Researcher: What is the target, and which sequences are we starting from?

Modeller: The target is a bacterial protein of the Activator of Hsp90 ATPase 1 family; the chain may be just one domain of it. The binder is a nanobody, and numbering simply counts along each chain.

Target sequence: MNLDQFKPKTVYVTYIAATPEKVWHALTTGDVTKQFFFGRRVEIELQPGGTFRFWQPDGTLDVEGKVIVCDSPRKLAVTWRVMCHEEMRKLPECLVTYQIDDLGKVVRLTMTEAHQIELPEKMLEGGRRGWPVILNNLKTLLETGSPLPPFDFMSEAKPALDEMKEAARKLTSDV
Starting nanobody, the first baseline: QVQLQESGGGLVQAGGSLRLSCAASGNISSNDIMGWYRQAPGKEREFVAAIGGETFTLYADSVKGRFTISRDNAKNTVYLQMNSLKPEDTAVYYCASISSKYWGQGTQVTVSS

Co-folded model of the target and the binder:
Amino acid sequence: MNLDQFKPKTVYVTYIAATPEKVWHALTTGDVTKQFFFGRRVEIELQPGGTFRFWQPDGTLDVEGKVIVCDSPRKLAVTWRVMCHEEMRKLPECLVTYQIDDLGKVVRLTMTEAHQIELPEKMLEGGRRGWPVILNNLKTLLETGSPLPPFDFMSEAKPALDEMKEAARKLTSDV
Amino acid sequence: QVQLQESGGGLVQAGGSLRLSCAASGNISSNDIMGWYRQAPGKEREFVAAIGGETFTLYADSVKGRFTISRDNAKNTVYLQMNSLKPEDTAVYYCASISSKYWGQGTQVTVSS
């Protein structure tokens, strides 16, 4: 194994008092994702090779990709390209995988984000701030009927998001 | 326009091994996510393995530990090494460029008991 070719991978694990089918439904239904995924609505064709998109609240395209694995209700894997920022659109797709393990009255949801190239630390920071909010919103929504109470995530995250966009610009400009 | 050509299929006894190859032509980026799917008679096409770059891999639970996907970017070729084959692995195996929605014609793998 050549360690110089090892690509960055981020893994989040959360435990949710819900059924696998409810977790699957939440991840694949736009009316539900808008409640926990920063207002974004998923649009997905649930078959291998199917189209995967996230739409921003204003109707513009946030993310586009393809379904790789669709093993309902246990595993969903999609390619993922950020479309809402010019420089990020130029990057290779990443892979987002949801593994839904049924533990009885609890689901263990493992979300993996894997990149095809080595990314600057500043580019990874945006995901490290955003994904935990998304996953905790999902958990709270399924367990209580409502997501987390509103808080000013964007004010907390804006400096990291600005640095992520600048790092993407530098990375794609060197090509 | 991309064309995918599978090879390496055939008849093998249970417990045996095969190595499938998928040669790609045309405009496939080395960063395209490539994959293997299979379809047994009377069943839907199912996921087997995928690779992005050289080390970014994903496997179906039914093949994990037995199959290995790999990629040779210089040859624009993706491989599937299949070890410890079982009769339930019998299927037509398809190569795919998932990012570009291209599929190969398929290669038959038959595992006899």
């Amino acid at each position: 194994m050549n360690l110089d070719q090892f690509k960055p991978k981020t893994v989040y694990v959360t435990y949710i008092a819900a059924t696998p089918e409810k977790v699957w439904h939440a991840l694949t239904t736009g009316d539900v994702t808008k409640q926990f995924f920063f207002g974004r609505r998923v649009e997905i064709e649930l078959q291998p090779g199917g189209t995967f998109r996230f739409w921003q609240p204003d109707g513009t395209l946030d993310v586009e990709g393809k379904v790789i694995v669709c093993d309902s209700p246990r595993k969903l894997a999609v390619t993922w390209r950020v479309m809402c920022h010019e420089e990020m659109r130029k990057l290779p797709e990443c892979l987002v995988t949801y593994q839904i393990d049924d533990l009885g009255k609890v689901v263990r949801l493992t979300m993996t984000e894997a990149h095809q190239i080595e990314l600057p630390e500043k580019m990874l920071e945006g995901g490290r701030r955003g994904w935990p909010v998304i996953l905790n919103n999902l958990k709270t929504l399924l367990e209580t009927g409502s997501p987390l109470p509103p808080f000013d995530f964007m004010s907390e995250a804006k400096p990291a998001l600005d640095e992520m966009k600048e790092a993407a610009r530098k990375l794609t400009s060197d090509v | 326009q991309v064309q995918l050509q599978e090879s390496g299929g055939g008849l093998v006894q249970a417990g045996g091994s095969l190595r499938l190859s998928c040669a790609a032509s045309g405009n496939i980026s080395s960063n395209d996510i490539m994959g293997w799917y299979r379809q047994a008679p009377g069943k839907e096409r199912e996921f087997v393995a995928a690779i992005g770059g050289e080390t970014f891999t994903l496997y179906a639970d039914s093949v994990k530990g037995r199959f290995t996907i790999s990629r040779d970017n210089a040859k624009n070729t993706v491989y599937l090494q299949m070890n410890s084959l079982k009769p339930e692995d019998t299927a037509v195996y398809y190569c795919a460029s998932i990012s570009s929605k291209y599929w190969g014609q398929g290669t038959q793998v038959t595992v006899s008991s």

Researcher: Where does the nanobody sit?

Modeller: Mostly on target strands. The target's I68, V69 and L95 offer a greasy surface, Q116 offers polar contacts, and K66 and E93 add charge. The binder's Y37 and F47 pack near P48, I68 and V69, while its F56 covers L95, A114, H115 and Q116. Everything here, structures and outcomes alike, is computed by a prediction model and untested by experiment.

Researcher: Does the variant with G52R and K101R represent an improvement in binding?

Modeller: No, a large regression is predicted. In the baseline, G52 only grazes the target's Q116, and K101 sits near K66, a like charge. The new pose is too uncertain to read. Both substitutions put arginine close to that lysine's side of the site or its neighbours, but the contacts don't show which one does the harm. The baseline stays.

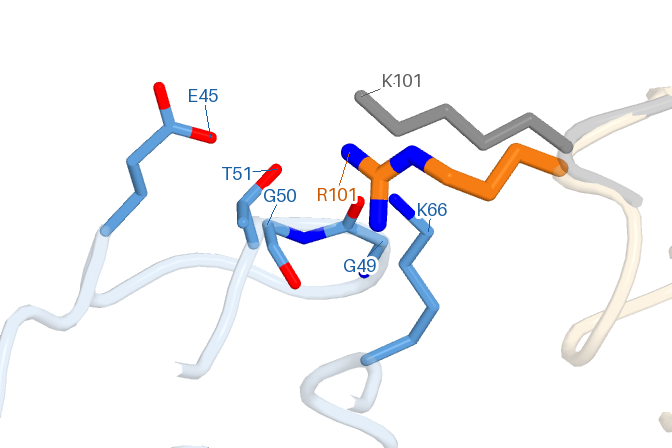
K101R in close-up, laid onto the earlier pose, with the old side chain gray, the new one orange, and the target's E45, G49, G50, T51 and K66 blue. Here and below, any dashes link polar atoms that lie close in one sampled model; the description keeps to bonds found in a majority of the models.

Researcher: What's the likely effect of D32R with I98F?

Modeller: Likely a large loss in predicted binding, so the baseline is unchanged. D32 has no lasting target contact, while I98 packs on the target's I68. Phenylalanine is still hydrophobic but bulkier, so poor fit is one possible inference. The model finds no dependable placement for either new side chain, and the pair can't be separated.

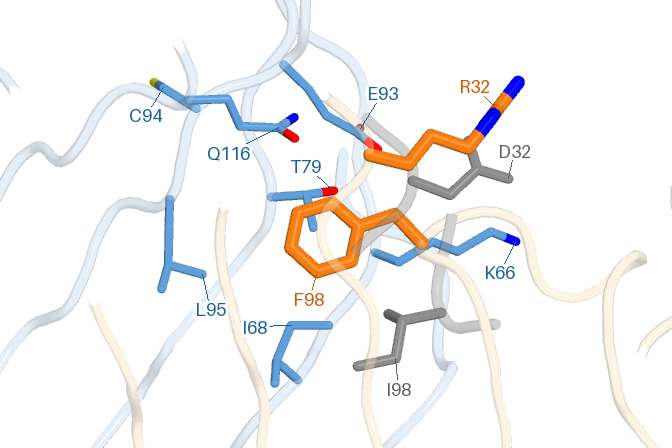
I98F and D32R in close-up, with target residues including K66, I68, E93, L95 and Q116.

Researcher: Evaluate L58K with K101H against the baseline.

Modeller: It probably underperforms by a wide margin, on the model's ranking. L58 packs on the target's L95; lysine would bring charge to that greasy contact, which plausibly hurts. K101H changes the residue near the target's K66 as well, so the blame is shared. No trustworthy new contacts emerge, and the baseline is kept.

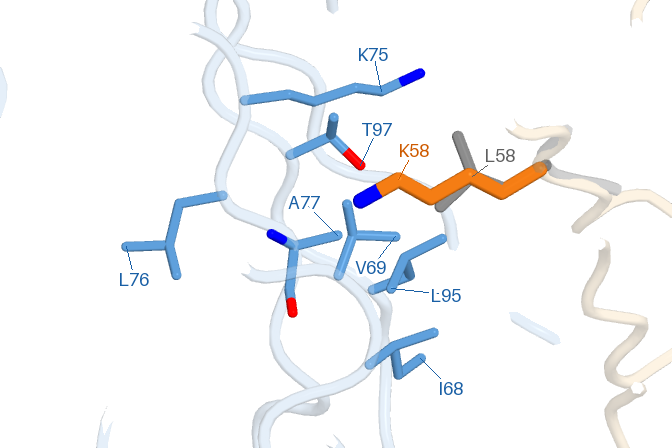
L58K in close-up, laid onto the earlier pose, with target residues including I68, V69, K75 and L95.

Researcher: Is binding lower or higher after G52Y and K101T?

Modeller: Lower, and by a lot, in the prediction. Threonine removes the binder's charge near the target's K66, yet the round still fails, so easing that repulsion is not enough here. G52Y also replaces a tiny residue beside Q116 with a large one. The modelled pose is unreliable, and we return to the baseline.

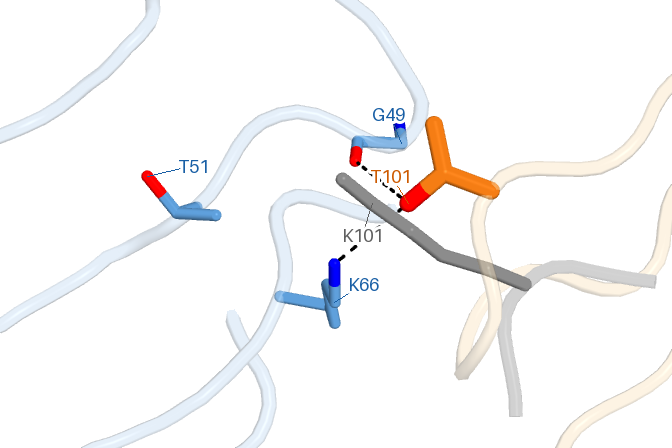
K101T in close-up, with the target's G49, T51 and K66.

Researcher: Is binding diminished with E54N and F56N?

Modeller: Yes, it is predicted to be plainly diminished. F56 packs across the target's L95, A114, H115 and Q116, whereas E54 has no steady contact. Asparagine is smaller and polar, so lost hydrophobic cover at 56 is a reasonable inference. The new arrangement can't be resolved with confidence, and the baseline holds.

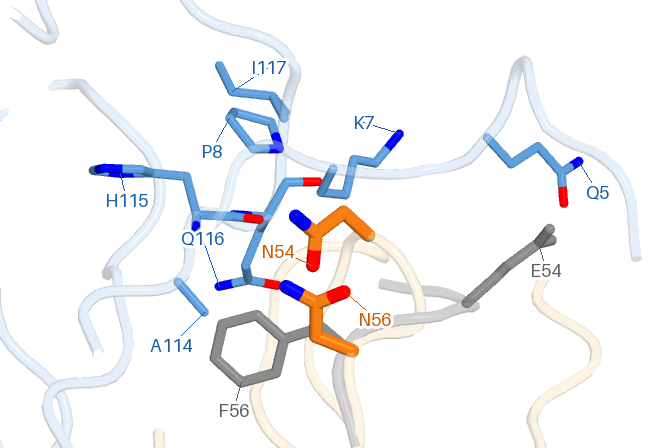
F56N and E54N in close-up, laid onto the earlier pose, with target residues including Q5, A114, H115 and Q116.

Researcher: Does E54Y with F56S push affinity up or down?

Modeller: Down, and strongly, by the prediction. Serine leaves little side chain to cover the patch that F56 packs on, which probably matters. The aromatic ring added at 54 doesn't rescue the pair, and its own effect isn't isolated. The model can't place either residue securely, so the baseline is not replaced.

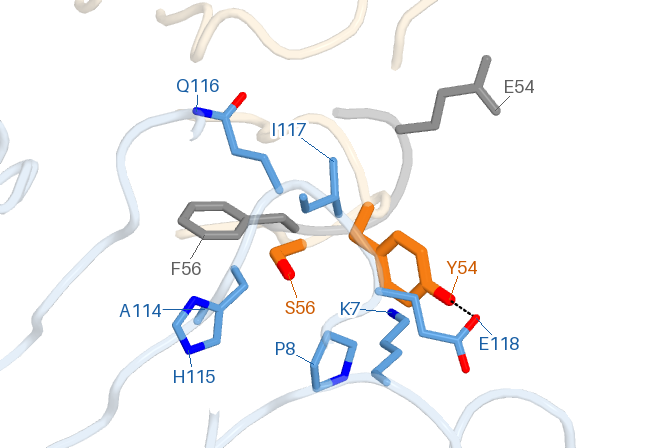
F56S and E54Y in close-up, with target residues including A114, H115, Q116 and E118.

Researcher: Does the A50S and F56Y variant represent an improvement?

Modeller: No; the model expects a large regression. Tyrosine keeps the aromatic ring at 56 and adds a hydroxyl, while A50 merely brushes the target's I68 before becoming serine. These are modest changes, and the contacts don't explain so large a drop. The pose is again uncertain. The baseline carries on.

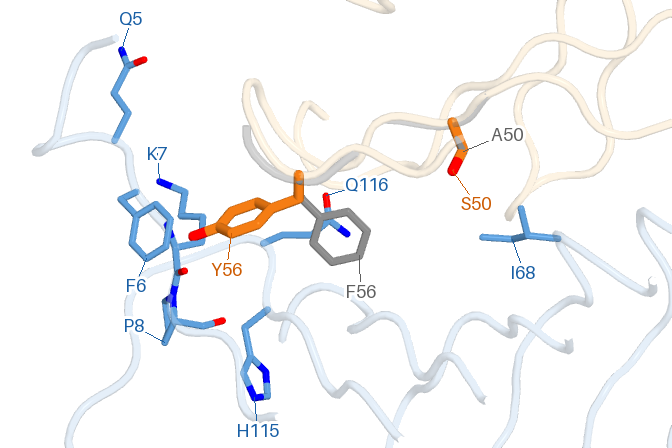
F56Y and A50S in close-up, laid onto the earlier pose, with target residues including F6, I68, H115 and Q116.

Researcher: What's the likely effect of G53T with S99A?

Modeller: Likely a plain loss in predicted binding. G53 gives a backbone hydrogen bond to the target's Q116; T53 instead uses its side chain to bond to Q116's backbone, and packs there too. Meanwhile S99 loses its hydrogen bond to E93, since alanine's side chain cannot make one. That loss may contribute, but it isn't tested alone. The baseline stands.

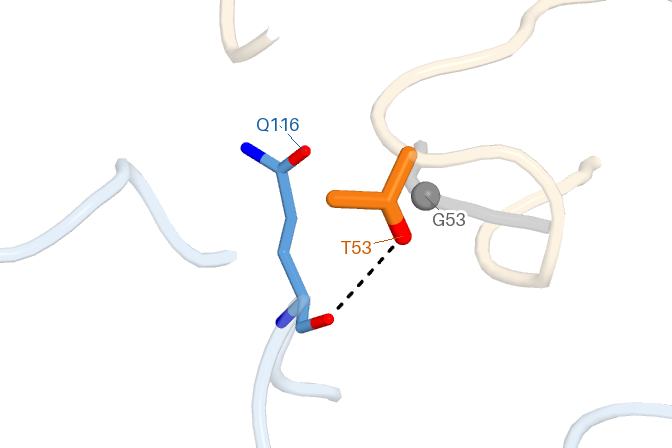
G53T in close-up, with the target's Q116.

Researcher: Evaluate N31Q with K101W against the baseline.

Modeller: It probably underperforms, plainly so in the prediction. Q31 keeps what N31 had: packing on the target's P92 and a backbone hydrogen bond to Q116. W101 gains packing on P48 and G49, but the binder's K64 now lies near the target's K75. That like-charge pair may count against it; otherwise the contacts offer little explanation. We keep the baseline.

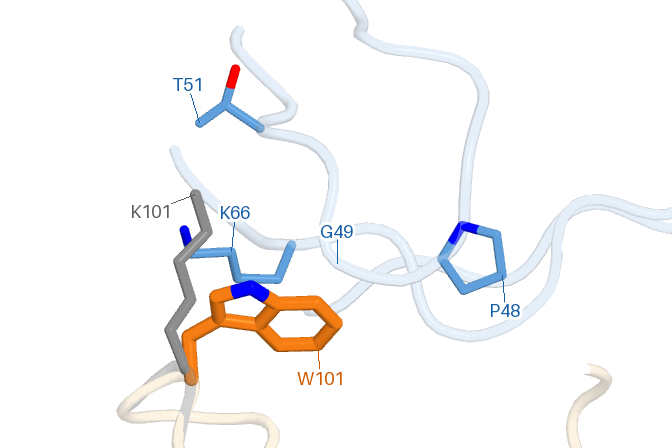
K101W in close-up, with the target's P48, G49, T51 and K66.

Researcher: Is binding lower or higher after N31P and S99D?

Modeller: Lower, a plain drop in the prediction. S99 hydrogen-bonds to the target's E93, so an aspartate there would face a like charge, a plausible cost. N31P also alters a residue that touches P92 and Q116, and the two effects stay tangled. Without a reliable pose, there is nothing firmer to say. The baseline remains.

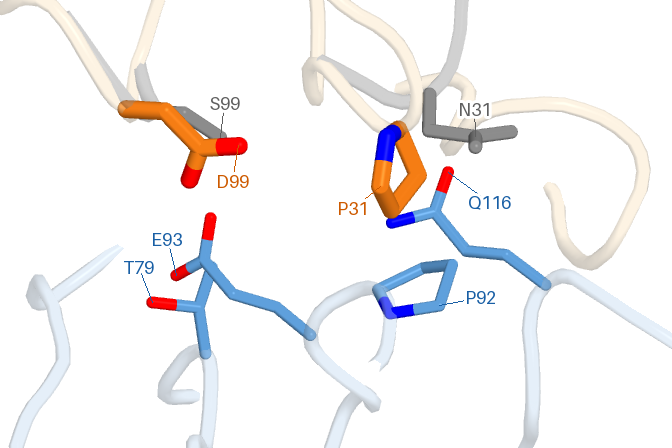
N31P and S99D in close-up, laid onto the earlier pose, with the target's T79, P92, E93 and Q116.

Researcher: Is binding diminished with F56I and L58F?

Modeller: Yes, severely, according to the prediction. Both positions stay hydrophobic, so lost greasiness can't be the whole story. Changed size and shape against the target's L95 and its neighbours may be to blame, though the model gives no settled contacts to confirm it. The baseline is retained.

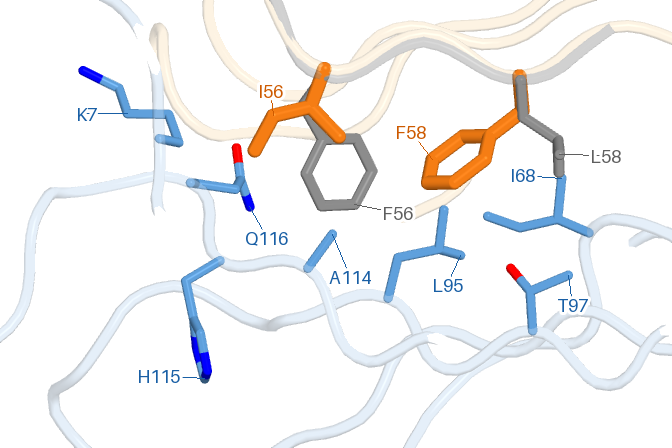
L58F and F56I in close-up, laid onto the earlier pose, with target residues including I68, L95, H115 and Q116.

Researcher: Would G53L and L58T push affinity up or down?

Modeller: Down, with a large predicted drop. Threonine is smaller and more polar than the leucine that packs on the target's L95, which probably weakens that contact. G53L also changes the spot beside Q116, so the loss can't be pinned on 58 alone. The new pose is poorly defined, and the baseline survives.

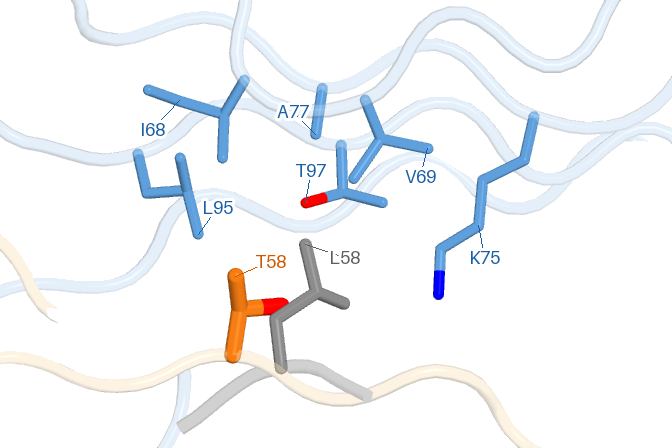
L58T in close-up, with target residues including I68, V69, K75 and L95.

Researcher: Does the N31H and L58Q variant represent an improvement?

Modeller: No, a large regression is predicted. Glutamine puts a polar group where L58 packs on the target's L95, a likely mismatch. N31H changes the residue at P92 and Q116 too, and its share is unknown. The model is unsure where both end up. The baseline is still the starting nanobody.

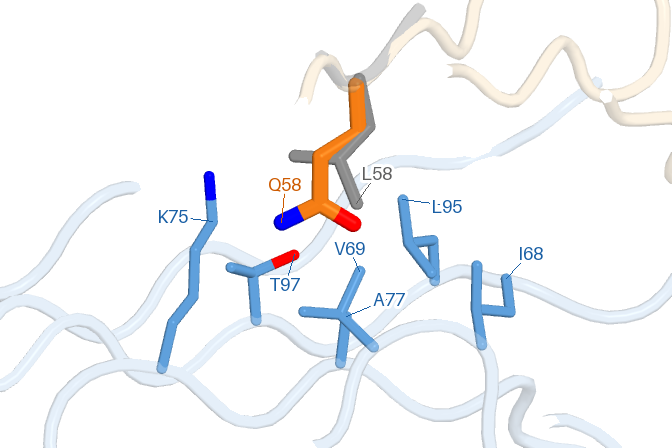
L58Q in close-up, laid onto the earlier pose, with target residues including I68, V69, K75 and L95.

Researcher: What's the likely effect of G52R with F56L?

Modeller: Likely a plain loss in predicted binding. Here the binder moves to a different patch: R52 forms a salt bridge with the target's E163 and packs on M164, while L56 packs on A160, L161 and M164. The new contacts look sensible individually but don't earn a better ranking. This says little about leucine at the original site. The baseline stays put.

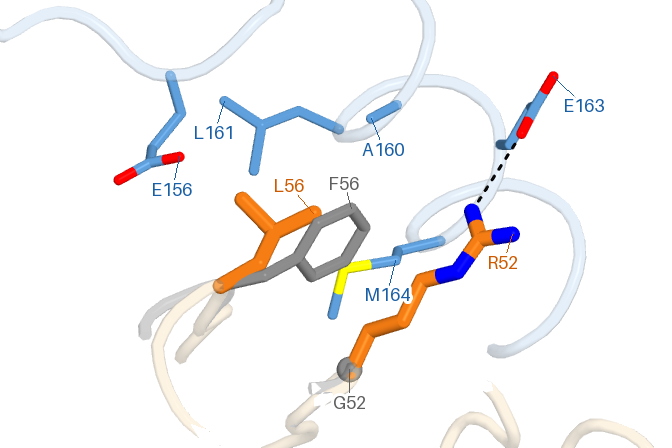
F56L and G52R in close-up, with the old binder laid onto the new pose and the target's E156, A160, L161, E163 and M164.

Researcher: Evaluate G52I with G53H against the baseline.

Modeller: It probably outperforms it, with a plain predicted gain. I52 packs on the target's I68, and H53's side chain hydrogen-bonds to Q116, replacing the backbone bond from G53. The pose shifts: F56 reaches F6 and T57 hydrogen-bonds to Q5, while I33 loses T79 and S99 loses its bond to E93. A hydrophobic residue meeting I68 plausibly helps, but the pair isn't separated. This variant becomes the baseline.

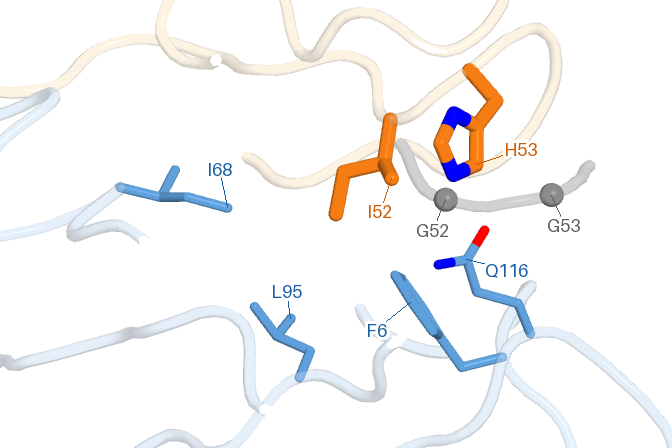
G52I and G53H in close-up, with the target's F6, I68, L95 and Q116.

Researcher: On that new baseline, is binding lower or higher after F56L and T57A?

Modeller: Higher, again by a plain predicted margin. L56 packs on the target's Q5, F6 and Q116, just as F56 does. A57 keeps the backbone hydrogen bond to Q5 but gives up the side-chain one. The binder's D61 gains a hydrogen bond to N2's backbone, which may help offset that loss. Neither substitution can claim the gain alone. Both carry forward in the new baseline.

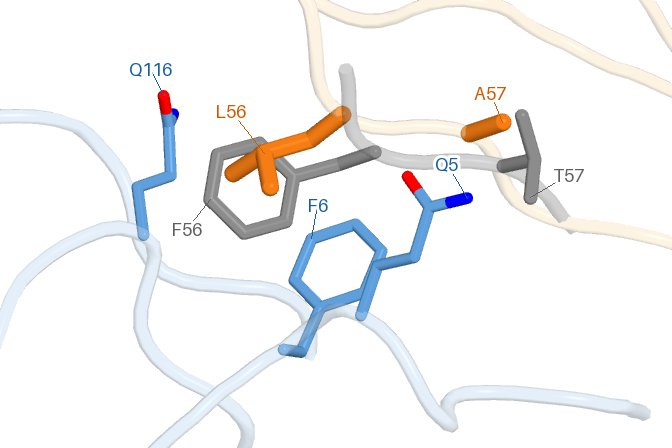
F56L and T57A in close-up, with the target's Q5, F6 and Q116.

Researcher: Is binding diminished with T55Y and Y59L?

Modeller: Yes, greatly diminished in the prediction. T55 scarcely meets the target's Q5, and Y59 bonds to N2 backbone to backbone, a link that doesn't depend directly on its side chain. The contacts therefore don't explain the fall, and the new pose isn't dependable. The baseline is unchanged.

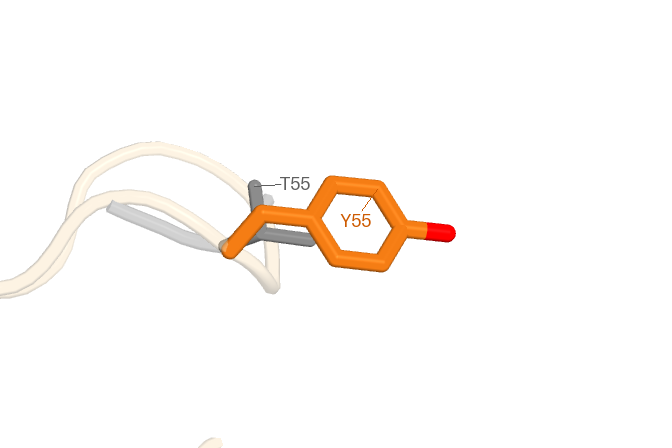
T55Y in close-up, laid onto the earlier pose, with no target residue near enough to be drawn.

Researcher: Does L58K with S99D push affinity up or down?

Modeller: Down, by a large predicted amount. L58 now packs on the target's L3 as well as L95, so a charged lysine again looks ill-suited. S99D places an acid near K66, where opposite charges might have helped, but the pair still fails. No firm placement emerges, and the baseline is kept.

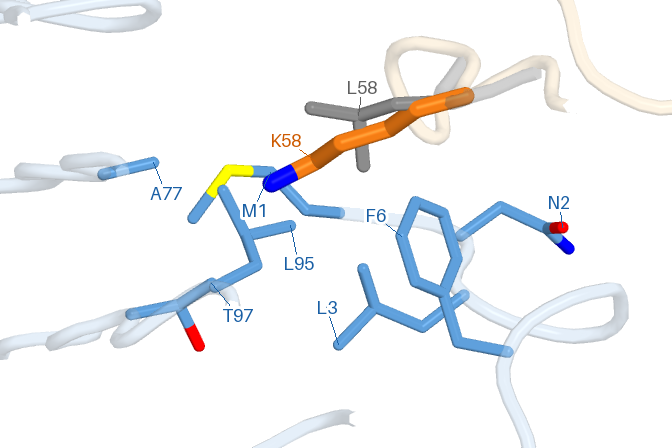
L58K in close-up, laid onto the earlier pose, with target residues including N2, L3, F6 and L95.

Researcher: Which design finishes best?

Modeller: The baseline carrying G52I, G53H, F56L and T57A. It is predicted to be far better than the start, though its modelled interface is only moderately certain.

Final nanobody: QVQLQESGGGLVQAGGSLRLSCAASGNISSNDIMGWYRQAPGKEREFVAAIIHETLALYADSVKGRFTISRDNAKNTVYLQMNSLKPEDTAVYYCASISSKYWGQGTQVTVSS

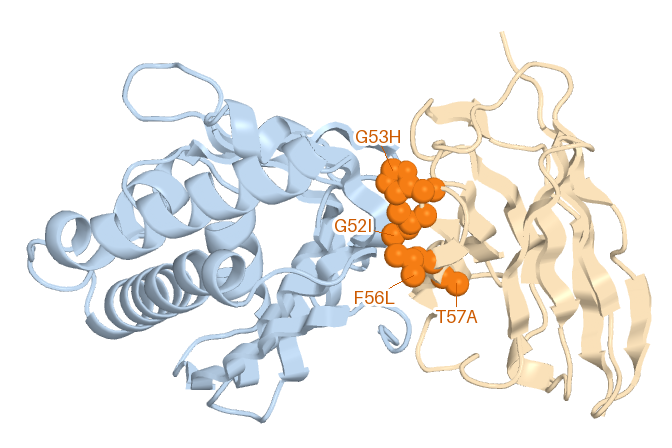
The whole final complex, with the target pale blue, the binder pale orange, and side chains that differ from the start as orange spheres.

Researcher: So what does this target want from a binder?

Modeller: The predictions favor a hydrophobic core with polar contacts around it. At binder position 58, leucine packs on the target's L3 and L95; lysine, threonine, glutamine and phenylalanine all accompany losses, always with a second substitution. Position 56 also favors a hydrophobic side chain, but context matters: leucine does well only in the shifted pose, alongside T57A, and asparagine and serine fare poorly in the original one.

At 52 and 53, isoleucine and histidine work as a pair: I52 now packs on F6, and H53 bonds to Q116. Arginine or tyrosine at 52, and threonine or leucine at 53, appear only in losing pairs. Small A57 suffices for the backbone bond to Q5.

Around the edge, charge is useful when it is matched. The binder's D61 bonds to the backbone of M1 and N2, K64 pairs with D4, and K101 pairs with E45. Replacing K101 with arginine, histidine, threonine or tryptophan never helps, though those rounds all use the original pose and paired changes. Y37, F47 and W103 pack on P48, I68 and V69 and are untested, so keeping them is the cautious choice. What to avoid, on this evidence, is polarity or charge at 58, and trusting a new contact by itself to mean better binding.